User: The target is a bacterial type II toxin-antitoxin system toxin of the RelE/ParE family.

Target sequence: MSYRAEYTPLFGSNLIRYAGLRGRIFRRVKRVLENPYHNTERLGHEPGQANLRGCRSARIDRNFRLVFVICEECRAVPECEYCFCEGLPDQTVVFLTVGTHERAYALRESEAEYDQ

Starting antibody Fv, numbered sequentially along each chain: VH: EVQLQESGPSLVKPSQTLSLTCSVTGDSITSNGLSWIRKFPGNKLEYMGYILDDGDTEYHPSLKSRISITRDTSKNQHYLQLSSVTTEDTATYYCANLLLQYWGEGTLVTVSA VL: DIVLTQSPATLSVTPGDSVSLSCRASQSADEFHHWYQQKSHESPRLLIKYADERFSGIPSRFSGSGSGTDFTLSINSVETEDFGMYFCQQFGEAVLTFGGGTKLEIK

Folding the sequences together gives this model.
Amino acid sequence: MSYRAEYTPLFGSNLIRYAGLRGRIFRRVKRVLENPYHNTERLGHEPGQANLRGCRSARIDRNFRLVFVICEECRAVPECEYCFCEGLPDQTVVFLTVGTHERAYALRESEAEYDQ
Amino acid sequence: EVQLQESGPSLVKPSQTLSLTCSVTGDSITSNGLSWIRKFPGNKLEYMGYILDDGDTEYHPSLKSRISITRDTSKNQHYLQLSSVTTEDTATYYCANLLLQYWGEGTLVTVSA
Amino acid sequence: DIVLTQSPATLSVTPGDSVSLSCRASQSADEFHHWYQQKSHESPRLLIKYADERFSGIPSRFSGSGSGTDFTLSINSVETEDFGMYFCQQFGEAVLTFGGGTKLEIK
């Protein structure tokens, strides 16, 4: 069963920014929704960087990443700063951002706030 | 809550430059960029363009020669300039966040001799 | 540019009727598609984002469907406050465009 999708304002803003990649981004989004645990990477908290514990990433290409949370997973991670899943059912993916490897992992909570 | 407010003159003469300000108060929803849209008499909407948080702009092709969207991040204000206006530029002008989820109240600008 | 063609241009209904508004794109916009309502003397109001997701605070009688080139807004049991203009909008390419609108009016 395919997962439900939610998109943050930051994710939408980056769709505007990366116009030439929208088709590839969308195709990867669809594959994540089919199984968000397959071919995706759990993220952590590297010293001096954003705390991405509870988040996952998926490759779009060599340089671009899709960053998201799976609501049943991130609710089980108290340290997750981006679990914008209040009021959302299990089997929901919230897409937080998309960008170059460097930019996607520089996520800040205020930039990724979800509009319910 | 994000609040967006357009301001500027309501009457502009042909051949002049239309200049509008969008003032943003509230949260970070416009921190990634801002859009300008207008509605003509007859209920037709035209997306005019946007400016991103890094200053990159994109304009509707029909407006590229006459439009400028700029910002002052210290004042949380964004600006629209449309040069060489004609009566066909009479419209209600809106600012909105980048994804057009939140819109200002709009301001009617009439271009008339 | 992606051209959006909305039909019908005008739809006359009685409160309680269920209706569907069509938006057809000249080339695929994938799911990068929004629906707006605009009543007289008001700013546009986002109803449906990403083709099928209701925006915050939008009543459940509004629903969206479709992807690619064919998009539909459905209103189940129209209420008196629903009359006004409805616009579709795409952002599947760099130039964002709106449809010409559908006027929903009381019969």

Reply: All structures and binding effects here are computed, so however plausible, they remain unmeasured predictions.

User: Does light-chain D30E strengthen the antibody's hold on the target?

Reply: Yes, it is predicted to strengthen binding, and this design becomes the running best. In CDR-L1, the aspartate lies against target F26, whereas the longer glutamate only grazes G23 and R27. The benefit may arise elsewhere: light-chain K49 gains a salt bridge to target E6, and light-chain E53 no longer sits close to that same negative charge.

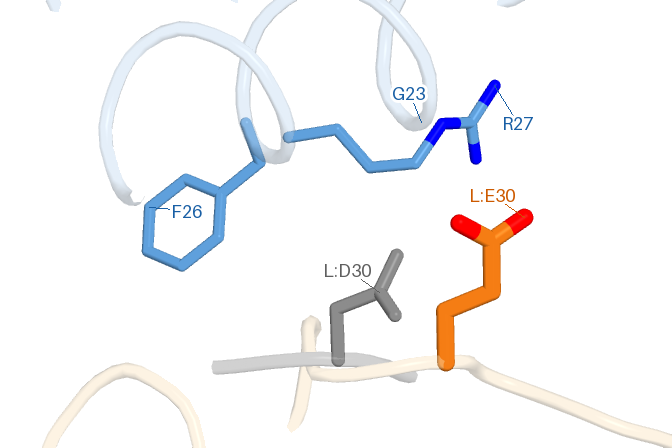
Light-chain D30E near target G23, F26 and R27, with the old side chain gray, the new one orange and target residues blue. Only one of the repeated predictions is pictured each time, with dashes for its possible hydrogen bonds; the text counts only contacts that most of the models share.

User: How does heavy-chain D27Y with light-chain Y50V compare with the running best?

Reply: It is predicted to bind more weakly. The CDR-H1 substitution removes an acid near target E113, but the new tyrosine finds no stable partner. In CDR-L2, light-chain Y50 spans target Y7, L15 and F26, while valine reaches only F26, and the pose moves. Lost hydrophobic coverage may outweigh the relief from repulsion, though the two effects are not separated.

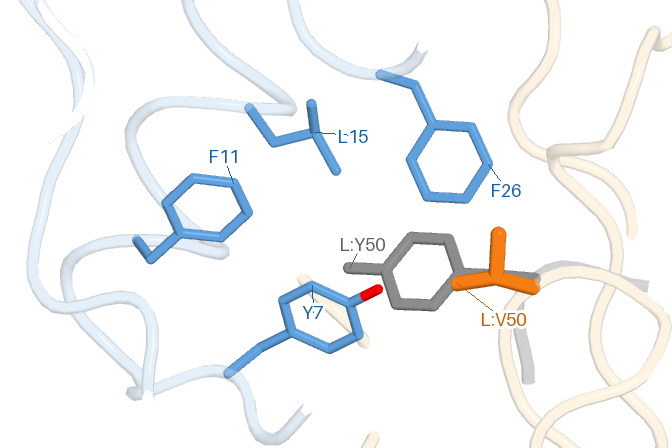
Light-chain Y50V with target Y7, F11, L15 and F26.

User: Is heavy-chain L52Y with light-chain Y50K predicted to be the better binder?

Reply: No, it is predicted to be far worse. Heavy-chain L52, in CDR-H2, normally rests against target R17, and light-chain Y50 covers the hydrophobic patch. The variant has no reliable placement, so its contacts cannot be read. Putting a charged lysine on that patch could be costly, but either substitution may contribute.

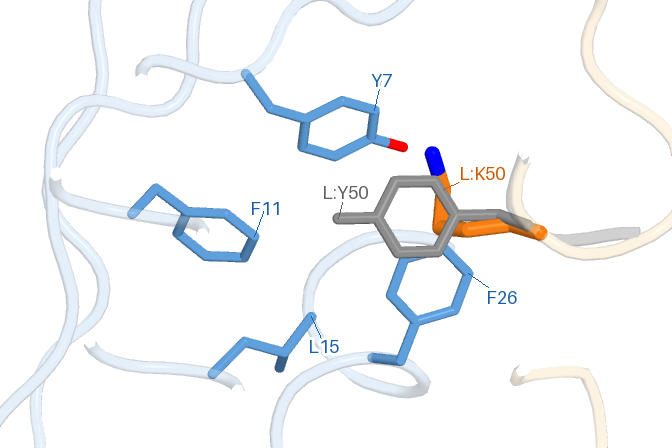
Light-chain Y50K laid onto the earlier pose, with target Y7, F11, L15 and F26.

User: Does heavy-chain G33L hurt binding?

Reply: Yes, the predicted loss is large. This CDR-H1 glycine has no steady target contact, and leucine merely brushes target S13. Meanwhile, neighbouring heavy-chain N32 loses its packing against target L10 and S13. Despite added contacts with target I16 elsewhere, the loop seems to sit better without a bulky side chain here.

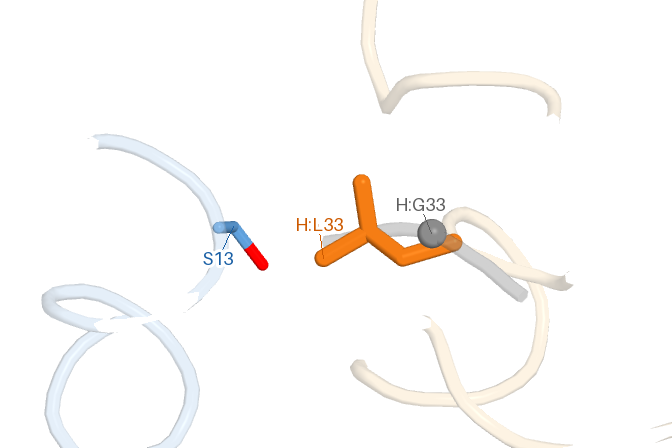
Heavy-chain G33L beside target S13.

User: Would light-chain Y50W compromise the hold?

Reply: Yes, it is predicted to weaken it. Tryptophan keeps target Y7 and L15 but trades F26 for G12. The antibody repositions, and the salt bridge from light-chain K49 to target E6 disappears. Being aromatic is apparently not enough, and the larger ring may fit less well than tyrosine.

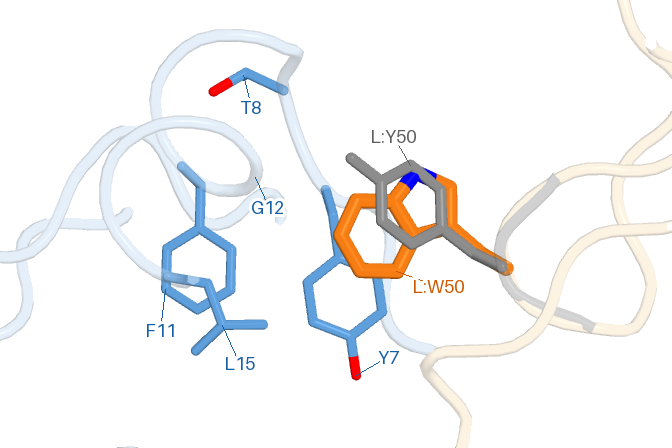
Light-chain Y50W with target Y7, T8, F11, G12 and L15, the old binder laid onto the new pose.

User: Does light-chain G92D strengthen binding?

Reply: No, predicted binding gets weaker. The CDR-L3 glycine only skims target R22. An acid near arginine sounds attractive, but the aspartate makes a backbone hydrogen bond to R22 with no salt bridge, while light-chain E93 loses its own such bond. The exchange may bring too little to offset giving up glycine's flexibility.

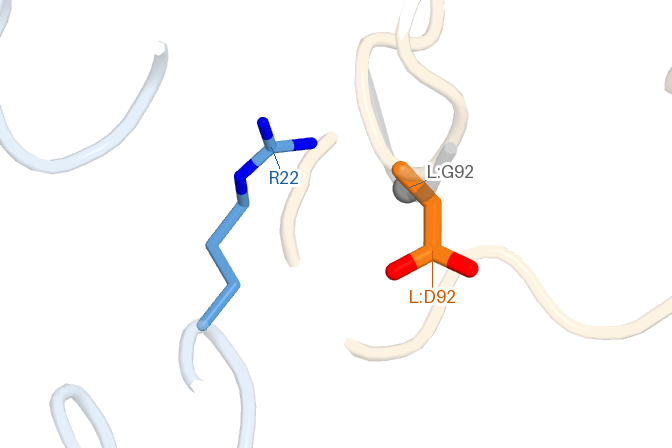
Light-chain G92D beside target R22.

User: How does heavy-chain L99D with light-chain Y50R compare with the running best?

Reply: It is predicted to bind far more weakly. Heavy-chain L99, in CDR-H3, lies against target G12 and I16, and light-chain Y50 against Y7, L15 and F26. Both nonpolar contacts now have to be made by charged residues, which are costly to strip of water. That is a plausible cause, but no dependable pose emerges to confirm it or apportion blame.

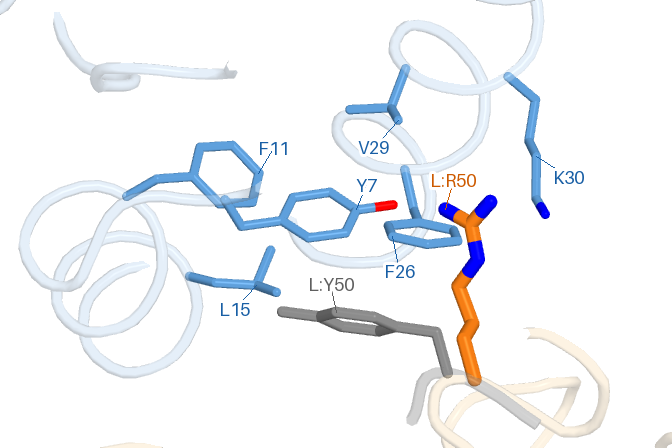
Light-chain Y50R laid onto the earlier pose, with target Y7, F11, L15, F26, V29 and K30.

User: Is light-chain Y50L/F91V predicted to be better?

Reply: No, it is predicted to be much worse. Leucine retains only target Y7 of the tyrosine's partners. In CDR-L3, valine preserves the backbone hydrogen bond to target R22 but loses the phenylalanine's packing against it. Heavy-chain L99 also comes off target I16. Together, the smaller side chains probably leave the interface underfilled.

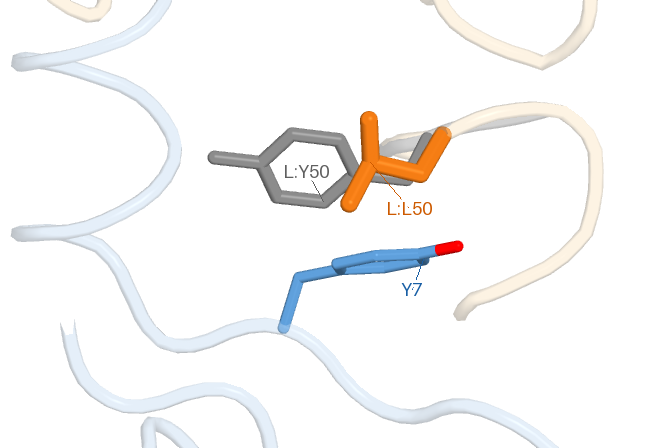
Light-chain Y50L with target Y7, the old binder laid onto the new pose.

User: Does heavy-chain N32Y/L34Y hurt binding?

Reply: No, it is predicted to help, and both substitutions join light-chain D30E in the running best. In CDR-H1, asparagine 32 touches target L10 and S13, whereas tyrosine lies against P9 and L10, a nonpolar surface suited to a ring. Heavy-chain G33 gains a backbone hydrogen bond to target S13, and heavy-chain L98 reaches I16, although the light chain loses its salt bridge to E6 and some contact with R22. Heavy-chain position 34 has no steady target contact before or after. It might shape the loop, so neither substitution can take sole credit.

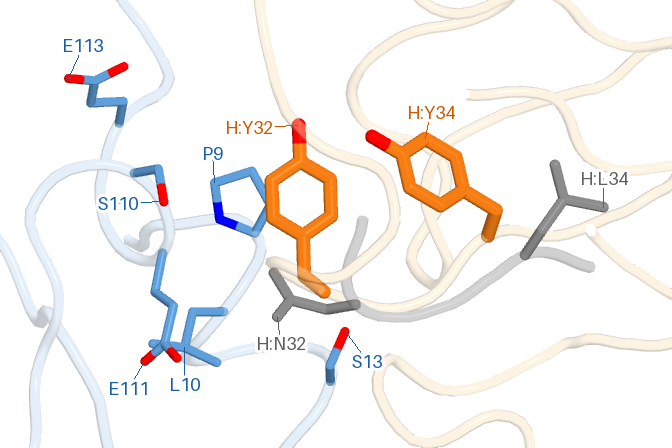
Heavy-chain N32Y/L34Y with target P9, L10, S13, S110, E111 and E113.

User: Would heavy-chain L52F/L100R compromise the hold?

Reply: Yes, severely, according to the prediction. Phenylalanine adds target I16 to the leucine's contact with R17. In CDR-H3, L100 has no stable target partner, while arginine meets P9 and forms a salt bridge with D115. But the pose changes, and heavy-chain Y32 loses target L10 while heavy-chain G33 loses its bond to S13. The new contacts seem to displace more useful ones.

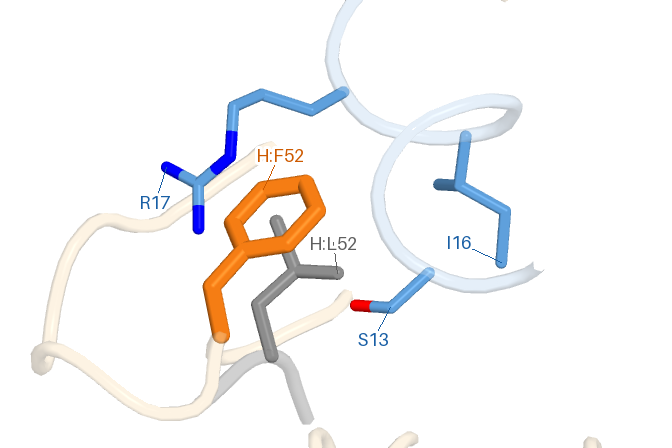
Heavy-chain L52F with target S13, I16 and R17.

User: Does heavy-chain L52F with light-chain E31A strengthen binding?

Reply: No, predicted binding gets much weaker. The phenylalanine again touches target I16 and R17, and alanine in CDR-L1 still meets target F26, as glutamate does. Heavy-chain D54 even gains a salt bridge to target R103. These contacts do not explain the drop.

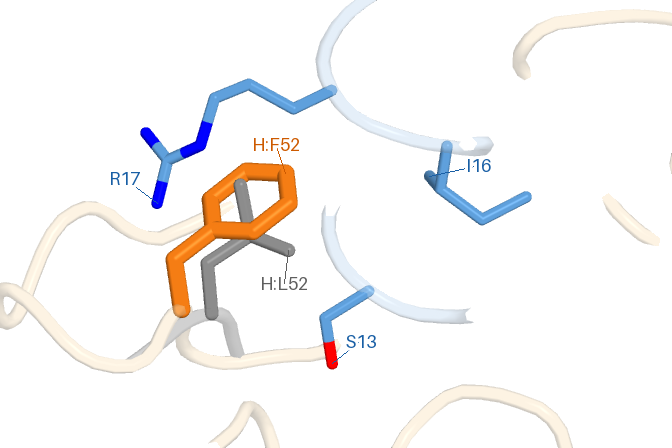
Heavy-chain L52F, from the design with light-chain E31A, beside target S13, I16 and R17.

User: How does heavy-chain L52F with light-chain G92L compare with the running best?

Reply: It is predicted to bind far more weakly. Phenylalanine makes the same contacts, and leucine turns the glycine's glancing touch on target R22 into packing and a backbone hydrogen bond. Yet the antibody shifts, and the heavy chain loses the contacts from Y32 to target L10, G33 to S13 and L99 to I16. New salt bridges to target R17 and R103 do not compensate. As with G92D, replacing this glycine may be unfavorable.

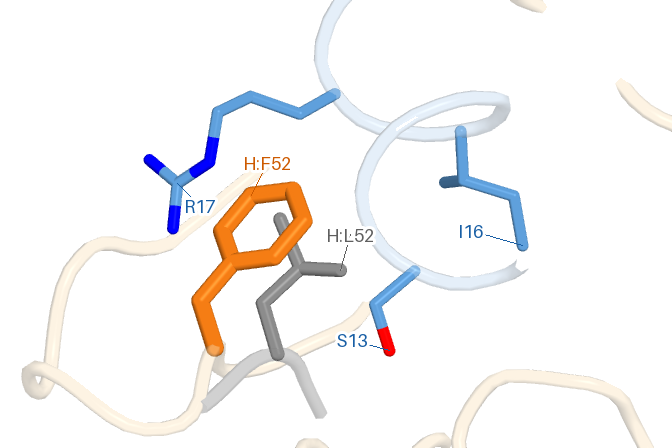
Heavy-chain L52F, from the design with light-chain G92L, beside target S13, I16 and R17.

User: Is heavy-chain L52F with light-chain A94D predicted to be better?

Reply: No, it is predicted to be comparable, so the running best stays. Phenylalanine still covers target I16 and R17. In CDR-L3, the alanine has no steady target contact, and aspartate only grazes A19. L52F can therefore be tolerated, which suggests its partner substitutions matter in the earlier losses, though it is never seen alone.

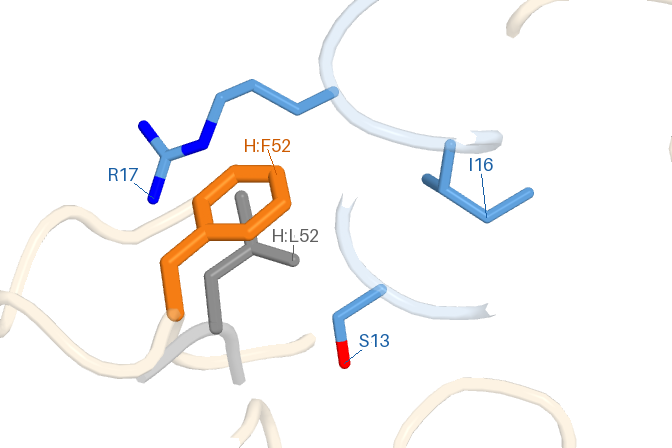
Heavy-chain L52F, from the design with light-chain A94D, beside target S13, I16 and R17.

User: Does heavy-chain Y102Q hurt binding?

Reply: No, predicted binding is essentially unchanged, and the substitution is not carried forward. The CDR-H3 tyrosine rests against target P9 and Y114, while glutamine keeps no lasting contact. That packing appears dispensable, perhaps because heavy-chain Y32 also covers P9.

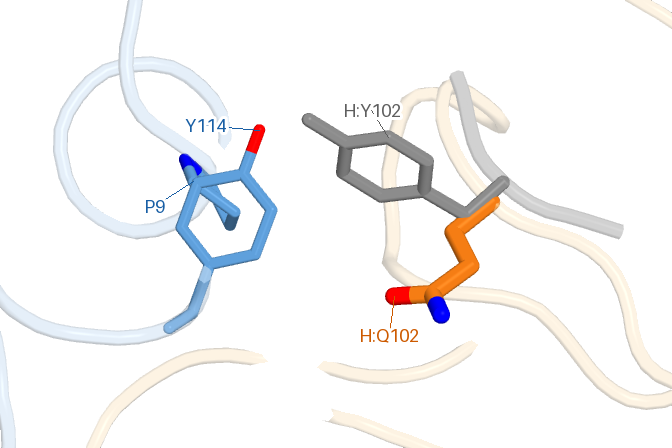
Heavy-chain Y102Q with target P9 and Y114.

User: Would heavy-chain L98Y compromise the hold?

Reply: Yes, it is predicted to weaken it greatly. This CDR-H3 leucine sits against target S13 and I16. Tyrosine keeps S13 and reaches P9 and G12 but gives up I16, and light-chain K49 loses both its packing on target Y7 and its hydrogen bond to the A5 backbone. The ring may be too bulky, disturbing the fit of the other chain too.

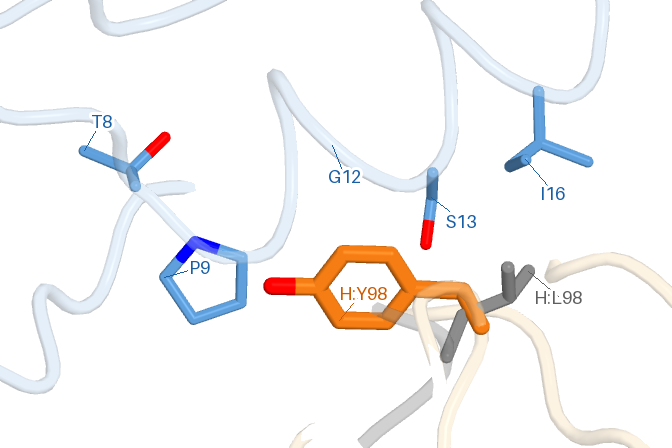
Heavy-chain L98Y with target T8, P9, G12, S13 and I16.

User: Which design is best overall?

Reply: The one carrying light-chain D30E and heavy-chain N32Y/L34Y. It is predicted to bind far better than the start, with a confidently modelled interface.

Final sequence: VH: EVQLQESGPSLVKPSQTLSLTCSVTGDSITSYGYSWIRKFPGNKLEYMGYILDDGDTEYHPSLKSRISITRDTSKNQHYLQLSSVTTEDTATYYCANLLLQYWGEGTLVTVSA VL: DIVLTQSPATLSVTPGDSVSLSCRASQSAEEFHHWYQQKSHESPRLLIKYADERFSGIPSRFSGSGSGTDFTLSINSVETEDFGMYFCQQFGEAVLTFGGGTKLEIK

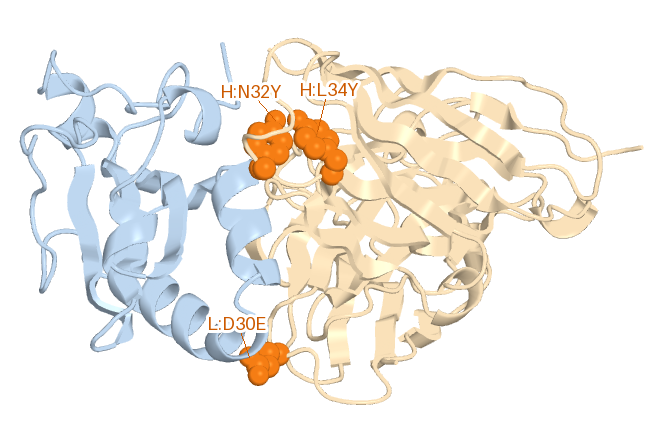
The final complex, with the target pale blue, the binder pale orange and side chains that differ from the start as orange spheres.

User: What does this target want from a binder?

Reply: The predictions favor close, mostly hydrophobic coverage of the target's helical surface from P9 to F26, together with Y7. On the heavy chain, that means tyrosine at 32 against target P9 and L10, paired with Y34, then glycine at 33 beside target S13, and leucines at 98 and 99 against target G12, S13 and I16. On the light chain, it means tyrosine at 50 across target Y7, L15 and F26, with aromatic F32 and F91 near target R22, and glutamate over aspartate at 30.

The best model also pairs heavy-chain D53 and D54 with target R17, and light-chain E53 with target K30, though no substitution tests those salt bridges. Heavy-chain 102 appears more forgiving.

The predictions argue against bulk at heavy-chain 33 and 98, against replacing light-chain Y50 or G92, and, less directly, against charges on the nonpolar patches. An added contact or salt bridge is no sign of progress if the existing packing is lost to make it.